# Designing a minibinder for a Selenomonadales tetratrico peptide repeat protein

The target is a tetratrico peptide repeat group 5 domain-containing protein from Selenomonadales.

Target sequence: MAASPQIINRLACQDKDGIIQYLTAAGQVQDNAAAQNQWFDDMNRVRQTLPMVLNLDELLAICEAVLTAYPKANNALFQRAIILNDKGEYQDALTIINQIYPLMTGGKKPALFLKVQLLKCLGAPVSEINDVLTELEGLG

Starting binder: MSRREALRLYRETLRAIARLSKSDAARRKYRRLARRAMRAAGGRDDDDDDDDFDANAGTMSARMFRSFMELLEELLAAN

Here is the predicted structure of the unmutated complex.
Amino acid sequence: MAASPQIINRLACQDKDGIIQYLTAAGQVQDNAAAQNQWFDDMNRVRQTLPMVLNLDELLAICEAVLTAYPKANNALFQRAIILNDKGEYQDALTIINQIYPLMTGGKKPALFLKVQLLKCLGAPVSEINDVLTELEGLG
Amino acid sequence: MSRREALRLYRETLRAIARLSKSDAARRKYRRLARRAMRAAGGRDDDDDDDDFDANAGTMSARMFRSFMELLEELLAAN
């Protein structure tokens, strides 16, 4: 939920290079769920401030650096999908969501909200969108 | 999107749902979906700490929230 002090402080100081270095390194921790979740929350916080300190391409590059080292990192794949949606690359984002969703242990509701958005933007049939809404409702 | 603007859009969507000629069950489904999207867009804490979105508050951008509410209205209008 909360962004780390390292991110809050660097955003306040507009320290772009510090944010990139910190998140690229923090994203390499893929054997600790708490670290993966903190990285995810930190990425969310930086993305919420766009374009104040970083732009979408710089944020995407952080994801790509993590994925170069860990191609199956679900936290980085999910952030990539979010960023691709913001860039209008809807099919690429949808492919990622479909790949990671069965493997996710948390964050399934946000993933389905994103999937509904992507299907809408891609002009999917109403029946397909309704199936996703039914699954989203079923998650409680 | 400010919290005030999000609440305005949410309330407009709820009014549109209420005027549907669909079944009560369908109206309840869309209301629940709209409320979940509102909570996801606002995070957890404007007097409301009900958290179905877990620690991932902020995943839904203002653009995603607006698009989701527009989708609900389009689905409502299609019938």

All structures and binding effects described here are computed predictions, not measurements.

## 1. Leu33Asn and Ala57Ser

Problem: What do polar side chains do at binder positions 33, in helix 2, and 57, in a loop?

Solution: The candidate is a poorer predicted binder than the starting design. Neither can be placed reliably on the target, so contacts offer no explanation.

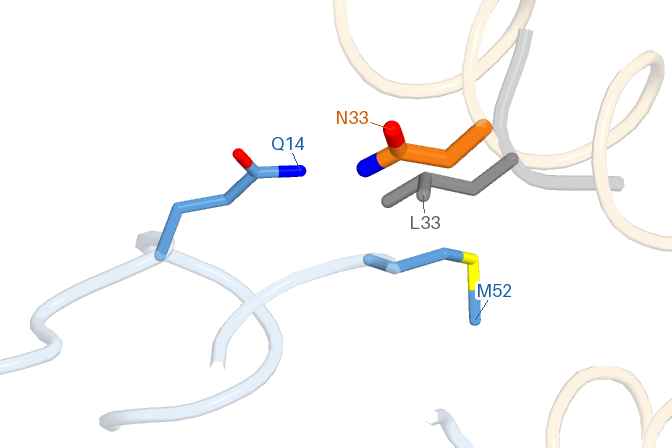
Leu33Asn near target Gln14 and Met52, with the old side chain gray, the new one orange and target residues blue. These views use one predicted model apiece and draw its polar contacts as dashes; the text counts only contacts that most of the models share.

## 2. Ala37Lys and Ala55Val

Problem: How does enlarging these binder alanines, in helix 2 and the loop, play out?

Solution: The pair is computed to be unfavorable. The binding position stays uncertain, and the starting design remains the running best.

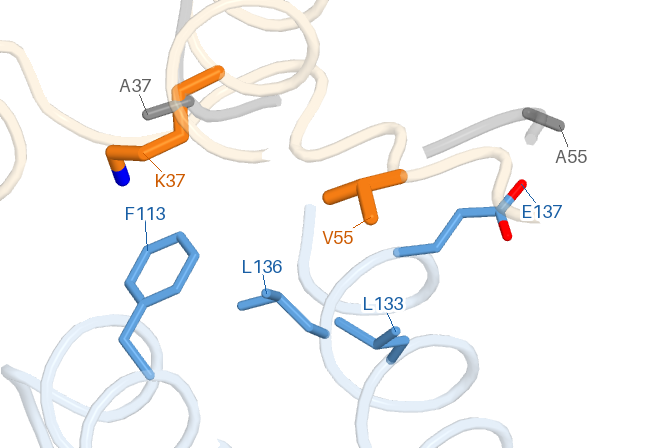
Ala37Lys and Ala55Val, with target Phe113, Leu133, Leu136 and Glu137.

## 3. Arg32Ile and Ala55Gly

Problem: What follows from isoleucine in binder helix 2 and glycine in the loop?

Solution: This is a better predicted binder, and both mutations carry forward. A credible pose emerges, with Ile32 against target Glu137 and Gly55 making no lasting contact. Added nonpolar surface or loop flexibility could be responsible.

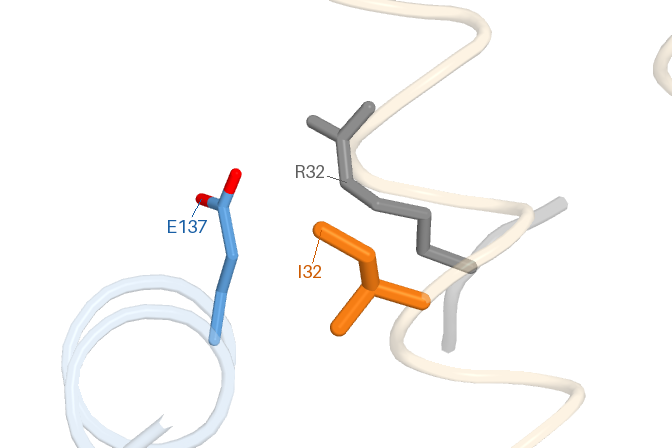
Arg32Ile beside target Glu137.

## 4. Ser67Asn and Ala77Arg

Problem: How does the binder respond to these mutations in helix 3?

Solution: They are computed to be strongly favorable and join the running best. Ser67 hydrogen-bonds to target Gln117 and Lys120, whereas Asn67 bonds only to Gln117. Position 77 has no persistent contact either way. Elsewhere, binder Thr59 gains packing against target Phe40, and binder Phe68 against target Leu136. Better seating may explain the gain, but neither mutation can be credited alone.

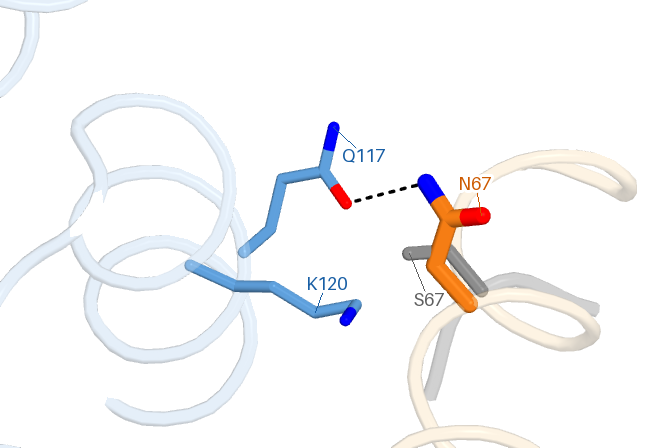
Ser67Asn with target Gln117 and Lys120.

## 5. Lys29Leu and Met64Phe

Problem: What happens with leucine in binder helix 2 and an aromatic ring in helix 3?

Solution: The result is a much poorer predicted binder, with no reliable pose. In the running best, Lys29 hydrogen-bonds to target Thr134 and lies against Glu137, while Met64 rests on target Leu114 and Gln117. Leucine cannot supply that bond, and a rigid ring may fit less well than flexible methionine.

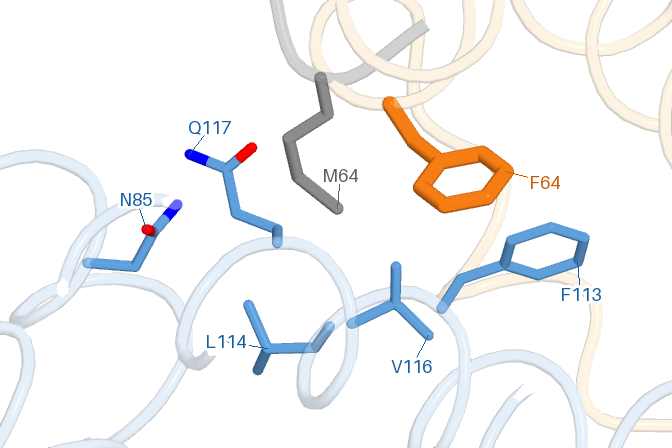
Met64Phe with target Asn85, Phe113, Leu114, Val116 and Gln117.

## 6. Phe53Met and Glu74Ile

Problem: What comes of exchanging a ring in the binder loop and a charge in helix 3?

Solution: The exchange is computed to be unfavorable. Phe53 nestles against target Phe40, Asn75, Phe78 and Gly106, and Glu74 forms a salt bridge with target Lys120. Neither replacement holds a contact. New packing between binder Leu75 and target Val126 apparently does not compensate.

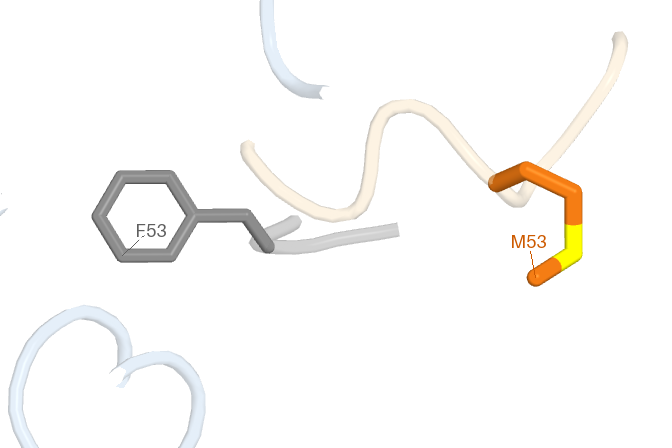
Phe53Met, with no target residue near enough to draw.

## 7. Asp52Phe and Asn67Ala

Problem: How does the binder fare with another loop aromatic and a shorter side chain in helix 3?

Solution: It becomes a far poorer predicted binder and loses its defined pose. Asp52 only grazes target Asn37, but Asn67 hydrogen-bonds to target Gln117, which alanine's methyl group cannot do. That loss is a plausible cause, though the added ring may also matter.

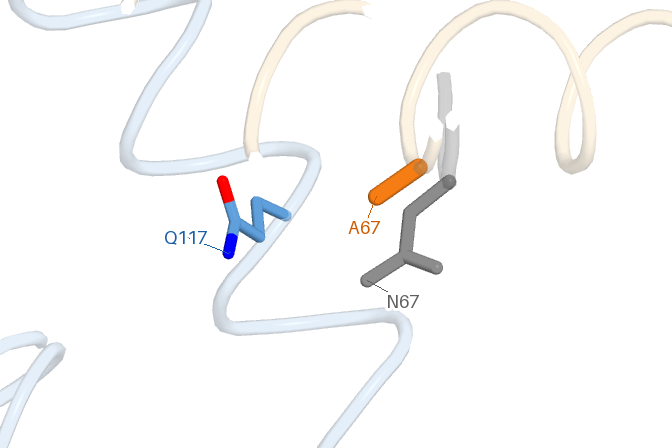
Asn67Ala beside target Gln117.

## 8. Ala37Leu and Phe53Leu

Problem: What is the effect of leucine at both these binder positions?

Solution: The combination is computed to be strongly unfavorable, leaving no dependable pose. Ala37 sits against target Phe113, where leucine may be too bulky. At position 53, leucine lacks the flat ring that meets target Phe40 and Phe78.

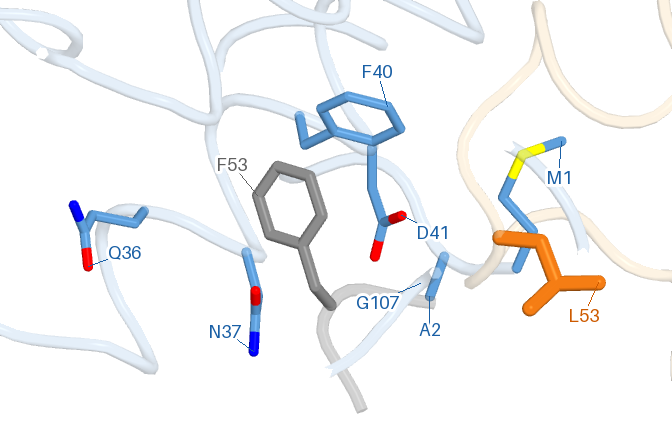
Phe53Leu with target residues including Asn37, Phe40, Asp41 and Gly107.

## 9. Asp51Tyr and Asp52Asn

Problem: Does removing these negative charges from the binder loop matter?

Solution: The pair is computed to be roughly neutral and is not kept. Position 51 has no stable contact before or after, and Asn52 gives up only a faint touch on target Asn37. Little at the interface seems to change.

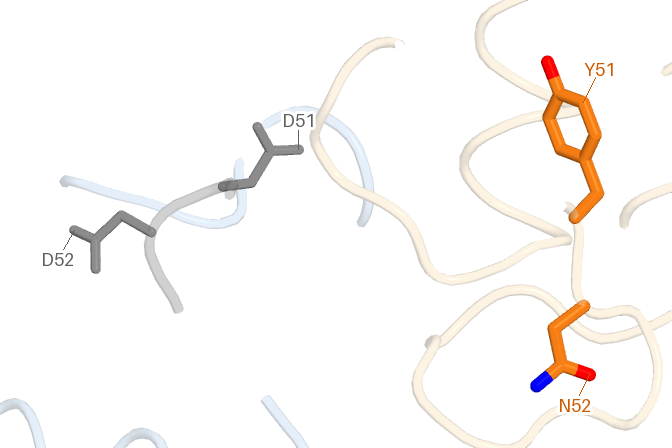
Asp51Tyr and Asp52Asn, with no target residue within drawing range.

## 10. Ala37Leu and Glu74Gln

Problem: What if leucine in binder helix 2 accompanies a neutral amide in helix 3?

Solution: This candidate is a much poorer predicted binder, and its placement is uncertain. Glutamine cannot reproduce Glu74's salt bridge with target Lys120. Leucine may again crowd target Phe113, consistent with the setback for both candidates carrying it.

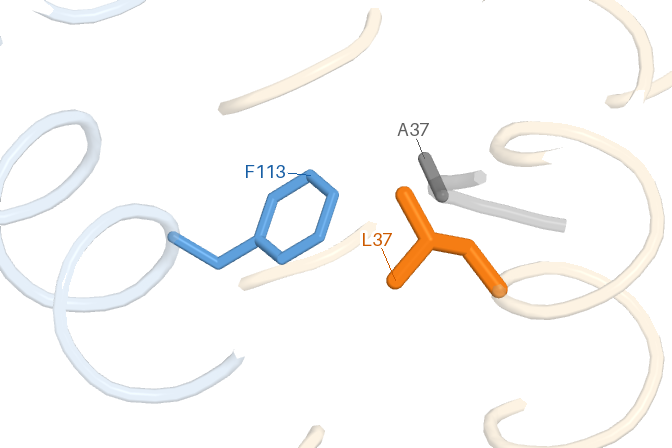
Ala37Leu beside target Phe113.

## 11. Ala57Gln and Leu71Met

Problem: How do longer side chains suit the binder loop and helix 3?

Solution: Together they are computed to be highly unfavorable. Position 57 trades a slight contact with target Gln48 for one with Asn44. Leu71 packs against target Lys120 and Ile129, while Met71 keeps Lys120 but exchanges Ile129 for Val116 and Leu133. Branched leucine may fit better, although these contacts do not explain so large a drop.

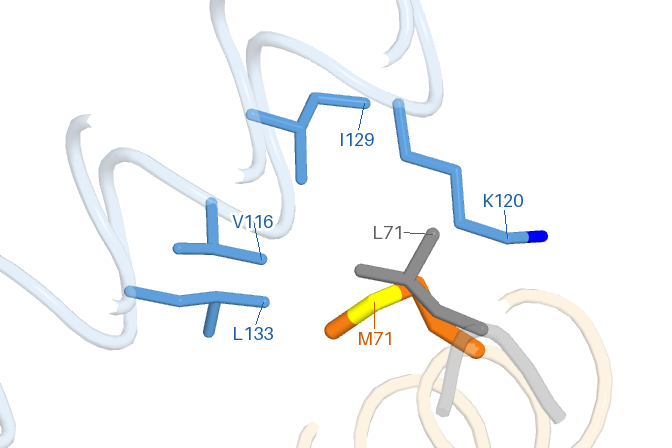
Leu71Met among target Val116, Lys120, Ile129 and Leu133.

## 12. Phe53Tyr and Phe68Val

Problem: What results when one binder phenylalanine gains a hydroxyl and another becomes valine?

Solution: A far poorer predicted binder results. Tyr53 leaves the patch around target Phe40 and merely brushes target Met1. In helix 3, Phe68 spans target Phe113, Val116, Leu133 and Leu136, but Val68 reaches only Phe113. Binder Leu71 also loses target Ile129. The missing hydrophobic packing probably outweighs new contacts, including a salt bridge from binder Arg63 to target Asp86.

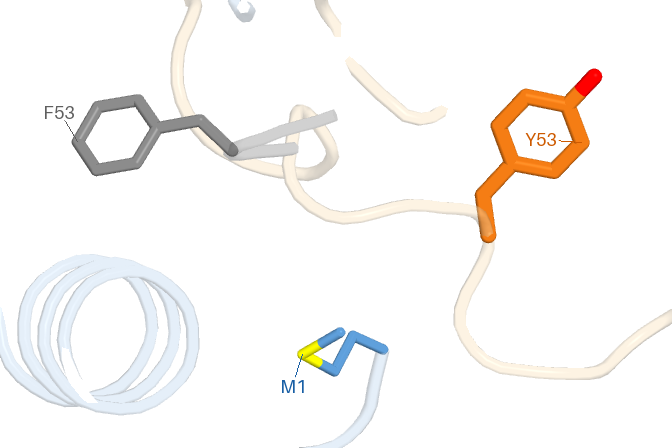
Phe53Tyr with target Met1.

## 13. Lys29Ala and Thr59Phe

Problem: What does trimming a lysine in binder helix 2 while enlarging a loop threonine do?

Solution: It is computed to be strongly unfavorable. Ala29 loses the bond to target Thr134 and hardly reaches Glu137. Phe59 retains threonine's packing on target Ile82 and Pro110, swaps Phe40 for Phe113, and adds a backbone bond to Arg47. Binder Gly58 and Arg63 gain polar contacts, but binder Asn67 loses target Gln117 and binder Phe68 loses target Leu136, suggesting that helix 3 shifts.

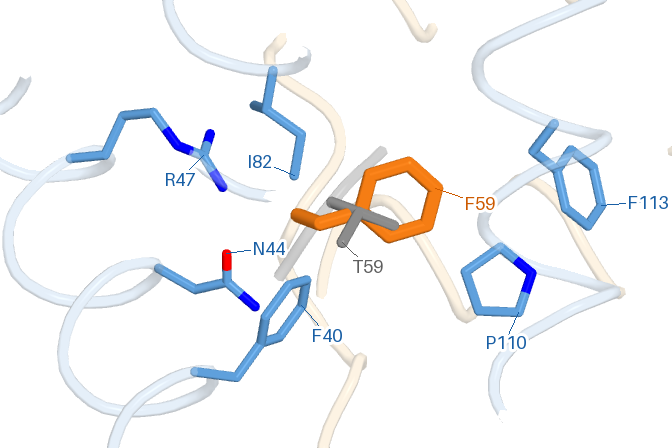
Thr59Phe with target Phe40, Arg47, Ile82, Pro110 and Phe113.

## 14. Met64Leu and Glu74Val

Problem: How does binder helix 3 take these branched hydrophobic residues?

Solution: The candidate is a much poorer predicted binder, without a trustworthy pose. Valine cannot pair with the charge on target Lys120, and leucine may lack methionine's reach across target Leu114 and Gln117.

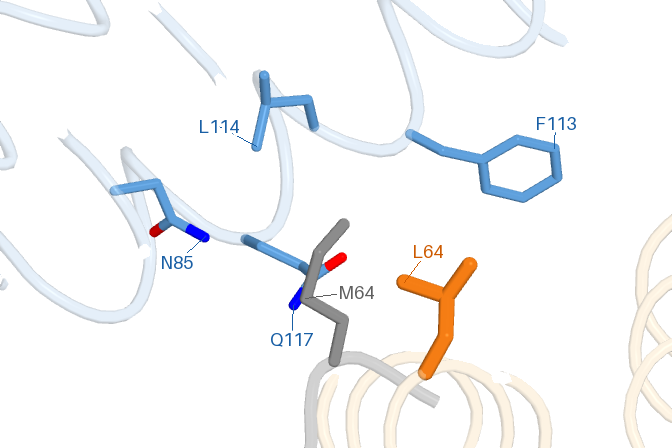
Met64Leu with target Asn85, Phe113, Leu114 and Gln117.

## 15. Phe53Asp and Met64Leu

Problem: What if the same leucine comes with an aspartate in the binder loop?

Solution: These mutations are computed to be very unfavorable. Asp53 lies against target Lys109, away from the aromatic patch, and Leu64 keeps target Gln117 but not Leu114. Binder Thr59 loses target Phe40 and Ile82, and binder Leu71 loses target Ile129. A new backbone bond from binder Gly58 to target Gln48 seems insufficient to offset this.

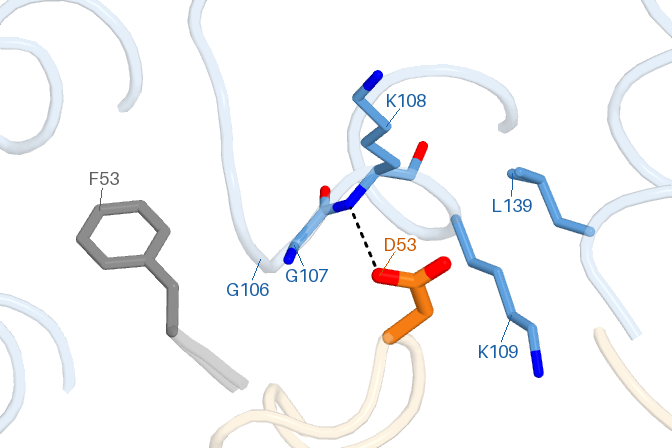
Phe53Asp near target Gly106, Gly107, Lys108, Lys109 and Leu139.

## 16. Gly55Ser and Gly58Ile

Problem: What happens when these binder loop glycines acquire side chains?

Solution: The outcome is a far poorer predicted binder. Ser55 loses glancing contacts with target Asp41 and Asn44. Ile58 gives up glycine's backbone bond to target Arg47 and packs against Ile82 and Pro110, while binder Thr59 loses target Phe40 and Ile82. Isoleucine may displace its neighbor, or the loop may need glycine's flexibility.

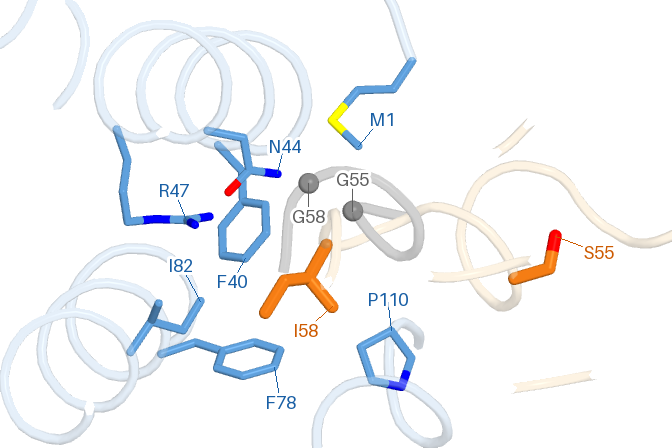
Gly55Ser and Gly58Ile with target Phe40, Asn44, Arg47, Ile82 and Pro110.

## 17. Ser21Ala and Arg36Met

Problem: How do nonpolar replacements work at binder positions 21, in a loop, and 36, in helix 2?

Solution: They give a better predicted binder, and both are kept. Position 21 stays out of steady contact. Met36 forfeits arginine's hydrogen bonds to the backbone of target Leu136, Glu137 and Gly140, but keeps packing on Phe113 and Gly140 and extends it to Lys109 and Leu136. Binder Ala57 gains a backbone bond to target Asn44, while binder Ile32 loses target Glu137. Methionine plausibly suits this partly hydrophobic surface, though Ala21 may contribute.

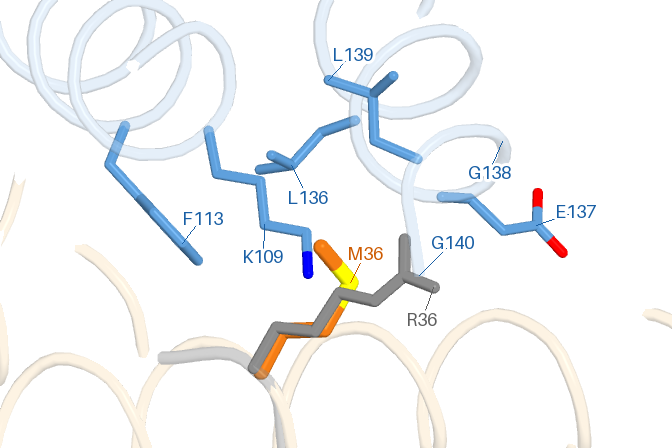
Arg36Met with target Lys109, Phe113, Leu136, Glu137 and Gly140.

## What this target wants

The best design overall carries Ser21Ala, Arg32Ile, Arg36Met, Ala55Gly, Ser67Asn and Ala77Arg. It is a far better predicted binder than the start, with a confidently modelled interface.

Final binder: MSRREALRLYRETLRAIARLAKSDAARRKYRILARMAMRAAGGRDDDDDDDDFDGNAGTMSARMFRNFMELLEELLRAN

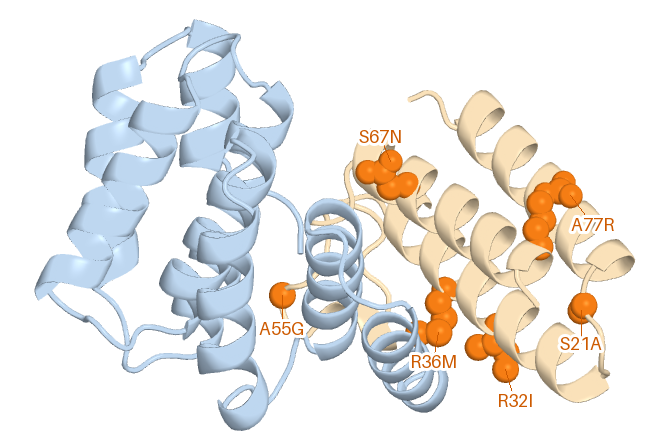
The final complex, with the target pale blue, the binder pale orange and side chains that differ from the start as orange spheres.

The predictions favor hydrophobic cover for target Phe113, Leu114, Val116, Ile129, Leu133 and Leu136. The binder supplies it through Leu33, flexible Met36 and Met64, small Ala37 and Ala40, aromatic Phe68 and branched Leu71. Around this core, they favor polar partners: binder Lys29 for target Thr134, and binder Asn67 for target Gln117. The binder loop does best with glycines at 55 and 58 and compact Thr59 against target Phe40, Ile82 and Pro110.

Binder Phe53 and Glu74 also look worth keeping, since every candidate replacing either is a poorer predicted binder, although neither appears among the final contacts. Because mutations come in pairs, these individual preferences are inferences. The predictions argue against adding bulk at binder positions 37, 58 or 59, shrinking Phe68, replacing Met64 with leucine or phenylalanine, and stripping the polar groups from Lys29 or Asn67.